The target was a bacterial dolichol-phosphate mannosyltransferase, an enzyme that transfers mannose to a lipid carrier. The site was a largely helical surface rich in aromatic and aliphatic residues, bordered by more polar loops.

Target sequence: MPTNFISVGGPRERDIAHSPSVHPLVCVVIPTYNERGNLEPLLRQIFGLGISNLRVLVVDDHSPDGTGRLADELAARQSELHVLHRAGKGGLGTAYVDGFRWALLQHVSVVVQMDADFSHDPAVIPVLISALQQGADVALGSRYVRGGSIVNWGFLRRSISRFGNWYARTVLGLRIRDLTGGFKAYRRQALEAITHGHLSSVGYNFQIETTARAVWHGYRVTEVPITFTERRHGKSKFNLAIMVEAFWKVWHLRSERPQSVEPGT

The starting design was a 76-residue, three-helix minibinder: SDDDDKDLFSREELAHYLRGYRDARDHYRRMAGLFSLEEQRENARKFGRMISIVAALVEMNPAQQRAYLRAVEAAA

Computed backbone of the complex, before any changes:
Amino acid sequence: MPTNFISVGGPRERDIAHSPSVHPLVCVVIPTYNERGNLEPLLRQIFGLGISNLRVLVVDDHSPDGTGRLADELAARQSELHVLHRAGKGGLGTAYVDGFRWALLQHVSVVVQMDADFSHDPAVIPVLISALQQGADVALGSRYVRGGSIVNWGFLRRSISRFGNWYARTVLGLRIRDLTGGFKAYRRQALEAITHGHLSSVGYNFQIETTARAVWHGYRVTEVPITFTERRHGKSKFNLAIMVEAFWKVWHLRSERPQSVEPGT
Amino acid sequence: SDDDDKDLFSREELAHYLRGYRDARDHYRRMAGLFSLEEQRENARKFGRMISIVAALVEMNPAQQRAYLRAVEAAA
Repeated sequence: MPTNFISVGGPRERDIAHSPSVHPLVCVVIPTYNERGNLEPLLRQIFGLGISNLRVLVVDDHSPDGTGRLADELAARQSELHVLHRAGKGGLGTAYVDGFRWALLQHVSVVVQMDADFSHDPAVIPVLISALQQGADVALGSRYVRGGSIVNWGFLRRSISRFGNWYARTVLGLRIRDLTGGFKAYRRQALEAITHGHLSSVGYNFQIETTARAVWHGYRVTEVPITFTERRHGKSKFNLAIMVEAFWKVWHLRSERPQSVEPGT
Repeated sequence: SDDDDKDLFSREELAHYLRGYRDARDHYRRMAGLFSLEEQRENARKFGRMISIVAALVEMNPAQQRAYLRAVEAAA
């Protein structure tokens, strides 16, 4: 257990009887759609991490496979688990925005976003939080820095994704190597700043927008190497038509770039 | 194996993506004044490589695509 999360000193330095320790509230936001088989094992791993002031929010997009009902059953047995039910799929970004706004009402110090399909290793959550404690305002799990990797993608898929990240970096003037990954931790103030305006509903562009805005608002963004594991079949999540749209949307996003911002982080 | 199948896209999908790459390259060129000459040259090389790969795949059946991608990866 990292000492940064549970200890600030010995018992005399904290008068436990009169001044209880305050651990920063961490909220993990997890959008779900048809994740019934993954949900309970994932939550068990997250709650098993030993994070001292943890809430988890499942944001379910009206899953027909019963994911939302399972989430309610699990929440009845775990007071730190919460469920937000949405009327249907409105795009991954809209689920995250709803979850972020819920979390910001909870006096949250740290919000973590992650996918529900085990593509992101929950054991990295404490590492992301530690990067924030060391001075980052946003810590993101990166497939493309030294030590990062991708499992179960073929060469073409990796090449397209690397090119897309390079293109977005270049157009936006950013040094962040993984602009499209969805495994991130935010300090509350940075999250408030980047969610103040409009955010795209498309998941690929949503991830680019949140990271770019963090950098442009002057927040410190740090990349933590992760292994990303593709577990799902289906080209629908890796949609070439959506990526073509993203080529244009990054130019629109560039128009929000402050002129005085130096290139990259 | 399943890894080979994870790279399969239809010819229609690849053709659409190829058109998108070419349009993005052309737009980047129109906006080239925003970038240094070194950036412009590197960007041209990267666009050229991806366009070349995708353009080749559009002309291939799935077996040819798998063989081609294995060869391109081995050379990288």

All structures and binding effects here were predicted by computation, not measured. Each round mutated the binder and was compared with the baseline, meaning the best design up to that point.

Round 1 tried K46Y in helix 2, where the lysine lay against target W166. Predicted binding was sharply reduced, and the mutation was dropped. The model could not place this variant reliably, so there were no new contacts to interpret. A rigid ring may have been hard to fit beside the tryptophan.

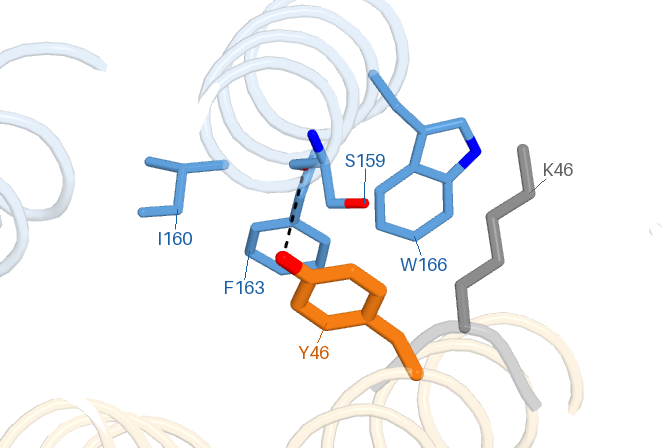
K46Y near target S159, I160, F163 and W166, with the old side chain in gray, the new one in orange and target residues in blue. These views use one predicted model apiece and draw its polar contacts as dashes; some don't hold up in repeat predictions, and the text doesn't count them.

Round 2 made E13F in helix 1, replacing a glutamate that only grazed target L240. Predicted binding was essentially unchanged, so the baseline stood. The phenylalanine found no consistent partner. Binder D5 gained a salt bridge to target R157 while binder F9 lost target F238 and L240, changes that may have cancelled out.

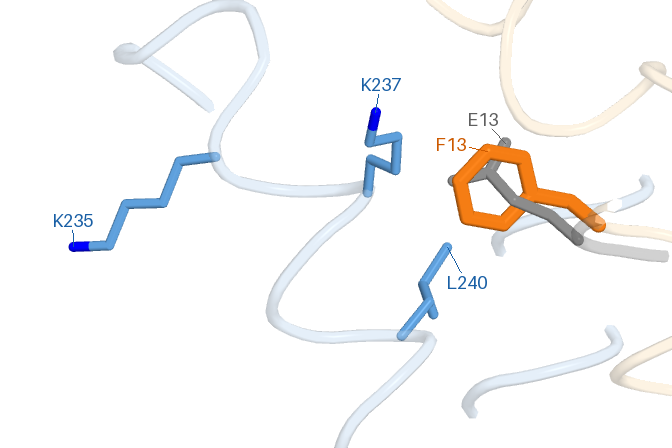
E13F with target K235, K237 and L240.

Round 3 combined D23M and K46N, whose original side chains rested on target W248 and W166, respectively. This variant was predicted to bind more tightly and became the baseline. Binder M23 now met target V244, while N46 stayed on W166. Methionine plausibly suited the nonpolar surroundings better than a charged aspartate, and asparagine kept its contact without tyrosine's bulk. Neither mutation was tested alone, so the credit could not be divided.

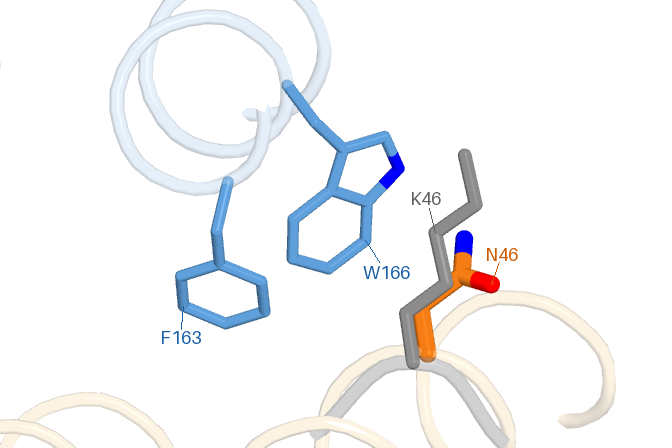
K46N beside target F163 and W166.

In round 4, E13Y and L14Y replaced helix 1 residues that lightly brushed target F238 and L156, respectively. The modelled interaction got weaker, and both were discarded. Y14 settled against L156, but Y13 made no lasting contact, and the contacts of binder K6 with target W153 and binder F9 with target I160 disappeared. The added rings may have disturbed the neighboring binder loop.

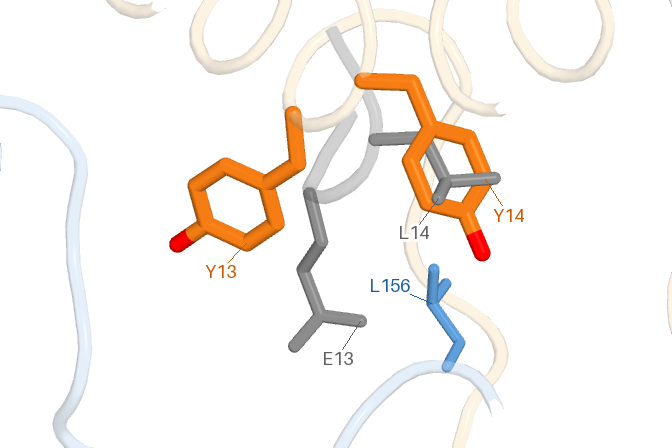
E13Y and L14Y with target L156.

Round 5 tested M50V in helix 2, where methionine spanned target S159, I160 and F163. The variant was far inferior by the score and was not kept. Valine reached only F163, and the binder shifted on the target. The likely reason was reach, since a short, branched side chain cannot fill the space that a long, flexible one does, even when both are hydrophobic.

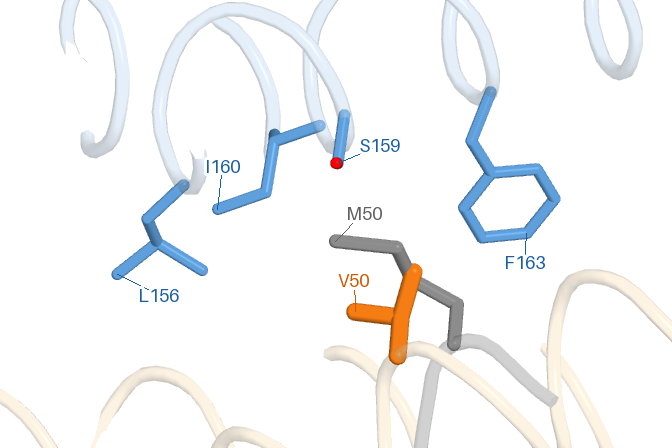
M50V with target L156, S159, I160 and F163.

Round 6 introduced Y21L in helix 1, at a tyrosine touching target F163, M243 and F247. Predicted binding improved, and Y21L joined D23M and K46N in the baseline. Leucine kept both phenylalanine contacts, while binder F9 regained target F238 and L240 and binder H16 regained target A241. A smaller side chain with no hydroxyl to bury probably let this stretch of the binder sit more comfortably.

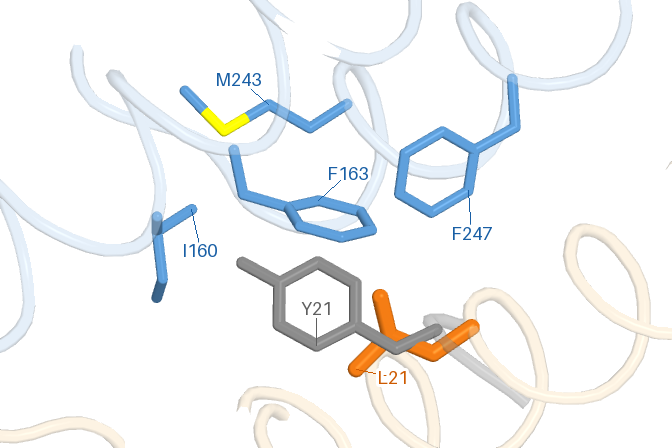
Y21L among target I160, F163, M243 and F247.

Round 7 paired F9Y with Y17F. F9, in the loop before helix 1, contacted target L156, R157, F238 and L240, while Y17 lay on target I160, L240 and F247. The score hardly moved, and neither was adopted. Y9 hydrogen-bonded to the backbone of F238, and F17 added target M243. Both rings kept most of their packing, which apparently mattered more than the hydroxyl.

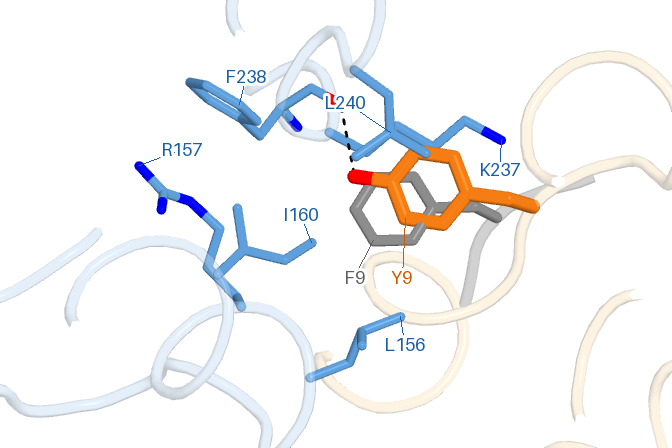
F9Y with target L156, R157, I160, K237, F238 and L240.

Round 8 brought F35L and E42I. F35, in the loop after helix 1, sat against target T170 and W251, whereas E42 just skimmed target W166. The modelled interaction was about as strong as before, leaving the baseline in place. L35 had no stable partner and I42 remained peripheral, but binder Y28 now packed against target Y167, V171 and W251, possibly making up for the lost ring.

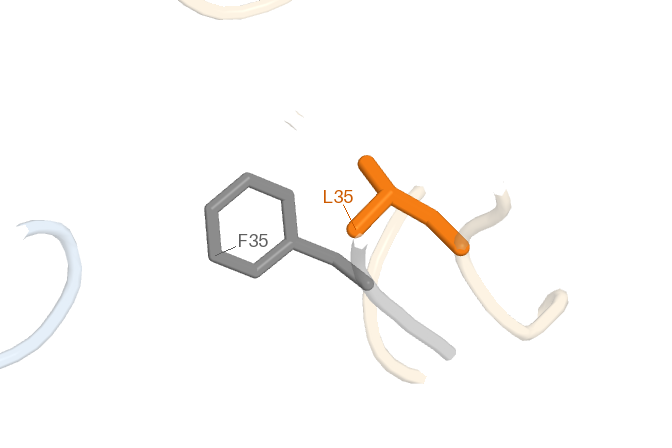
F35L, with the old binder overlaid on the new pose and no target residue near enough to draw.

Round 9 tried K6Y, at a loop lysine that hydrogen-bonded through its own backbone to target R157 and also bonded to the backbone of target R231. Predicted binding stayed level, and lysine was retained. Tyrosine preserved the R157 bond, which needed no particular side chain, and the lost R231 bond seemed to matter little.

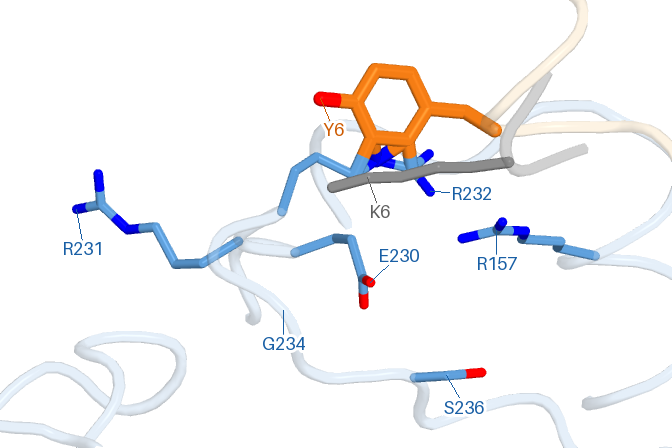
K6Y near target R157, E230, R231 and R232.

Round 10 made E39Q at a helix 2 position with no persistent target contact. The variant was roughly equal by the score and was set aside. Glutamine made no regular contact either, so the charge there probably had little bearing on the interface.

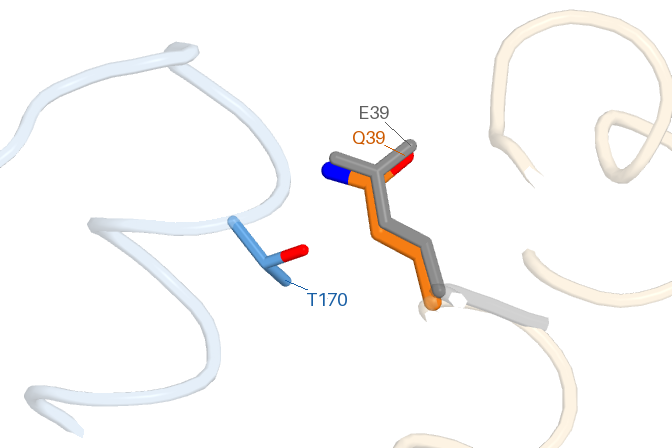
E39Q with target T170.

Round 11 combined N43Y in helix 2 with L69M in helix 3, where the old residues touched target W166 and L156, respectively. There was no appreciable change in predicted binding, so the baseline held. Both contacts survived, with Y43 adding target T170 and M69 adding target F155. The contacts did not explain why this extra packing brought no gain.

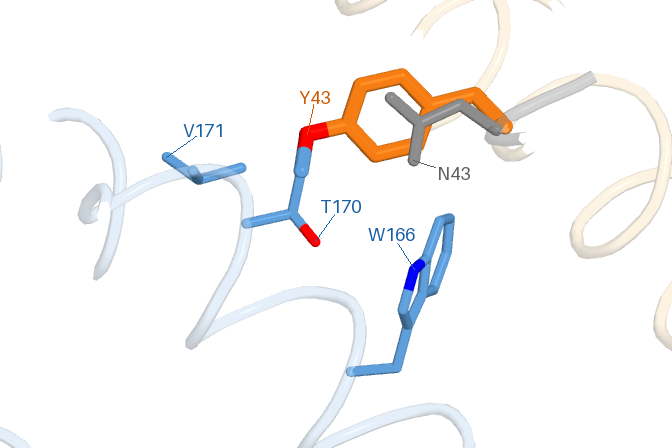
N43Y beside target W166, T170 and V171.

Round 12 introduced F9A and Y28R. F9 was nestled among target L156, R157, F238 and L240, while Y28 made only glancing contact with target Y167, T170 and W251. The variant was predicted to bind much more weakly and was rejected. A9 merely brushed target L240 and A241, R28 grazed T170, and the binder shifted, losing hydrogen bonds from K6 and D7. Removing a ring that anchored the loop seemed the likeliest cause, although the arginine could also have contributed.

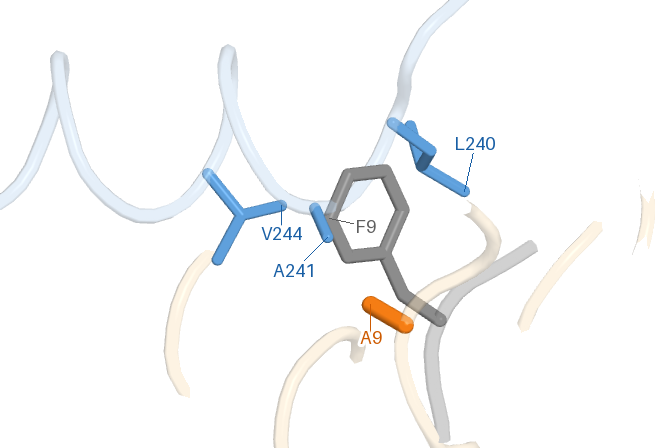
F9A with target L240, A241 and V244, the old binder overlaid on the new pose.

Round 13 tested F47H in helix 2, where phenylalanine met the target aromatics F163, W166 and Y167. Predicted binding was about the same, and F47 stayed. Histidine lost W166 but held the other two, suggesting that a smaller, more polar ring could do much the same job.

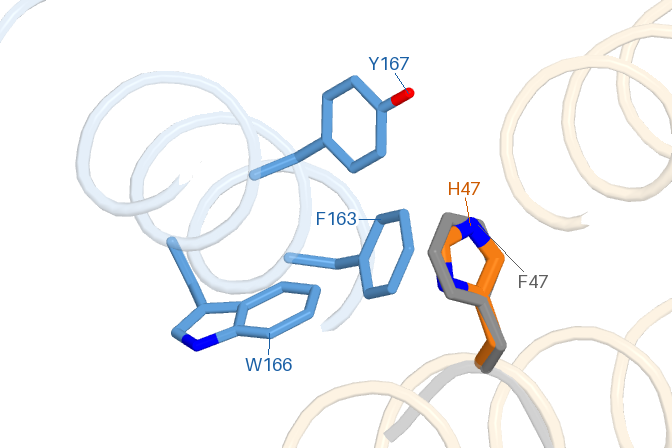
F47H with target F163, W166 and Y167.

Round 14 put L21F together with F35L. L21 lay against target F163 and F247, and F35 against target T170 and W251. The modelled interaction became far weaker, so neither was kept. F21 retained F247 but traded F163 for target I160, and L35 held only W251. Binder H16 also lost target A241 and V244, and binder F9 lost target F238. Because F35L had been tolerated alongside E42I, and leucine had outperformed tyrosine at position 21, crowding by the ring at 21 was the more likely cause, though it was not isolated.

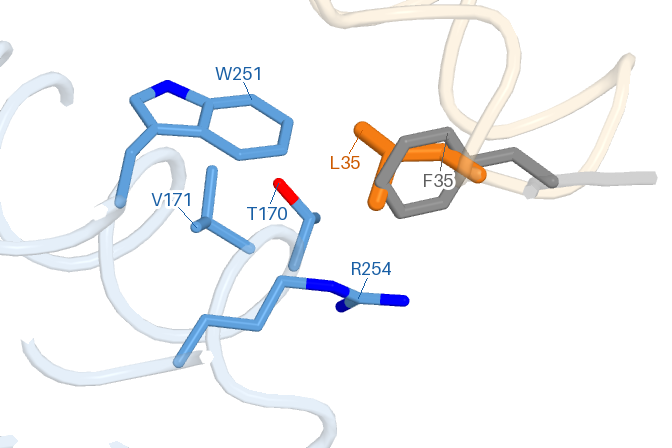
F35L with target T170, V171, W251 and R254.

The best design overall came from round 6. It carried Y21L, D23M and K46N, had a confidently modelled interface, and was predicted to bind far more tightly than the start.

Its sequence: SDDDDKDLFSREELAHYLRGLRMARDHYRRMAGLFSLEEQRENARNFGRMISIVAALVEMNPAQQRAYLRAVEAAA

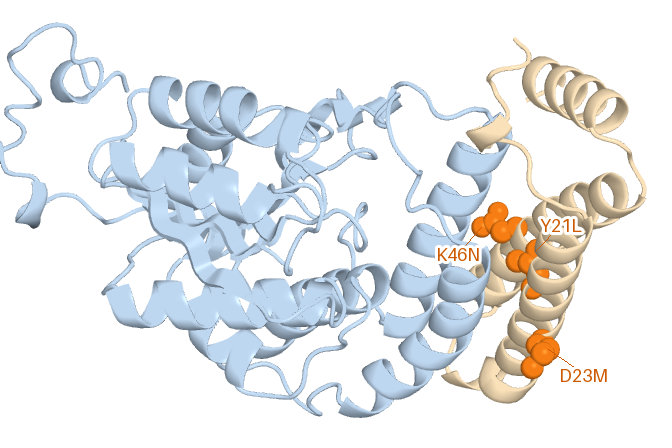
The whole final complex, with the target in pale blue, the binder in pale orange and the side chains of Y21L, D23M and K46N as orange spheres.

Taken together, the predictions favored a hydrophobic binder face with side chains sized to fit. That meant an aromatic ring at binder position 9 against target L156, F238 and L240, and another at 17 against target I160, L240 and F247. They favored a compact leucine at 21 against target F163 and F247, and a long methionine at 50 across target S159, I160 and F163. Binder position 47 accepted phenylalanine or histidine, and M23 with N46 was preferred to the original charged pair. Binder H27, M31 and L34 covered target W251, and binder E73 formed a salt bridge with target R158, but these positions were never varied.

The predictions argued against tyrosine at binder position 46, valine at 50 and aromatic rings at 21. They also disfavored alanine at 9 combined with arginine at 28, and paired tyrosines at 13 and 14. Larger side chains at rim positions such as 6, 13 and 43 offered no predicted benefit in the variants tried.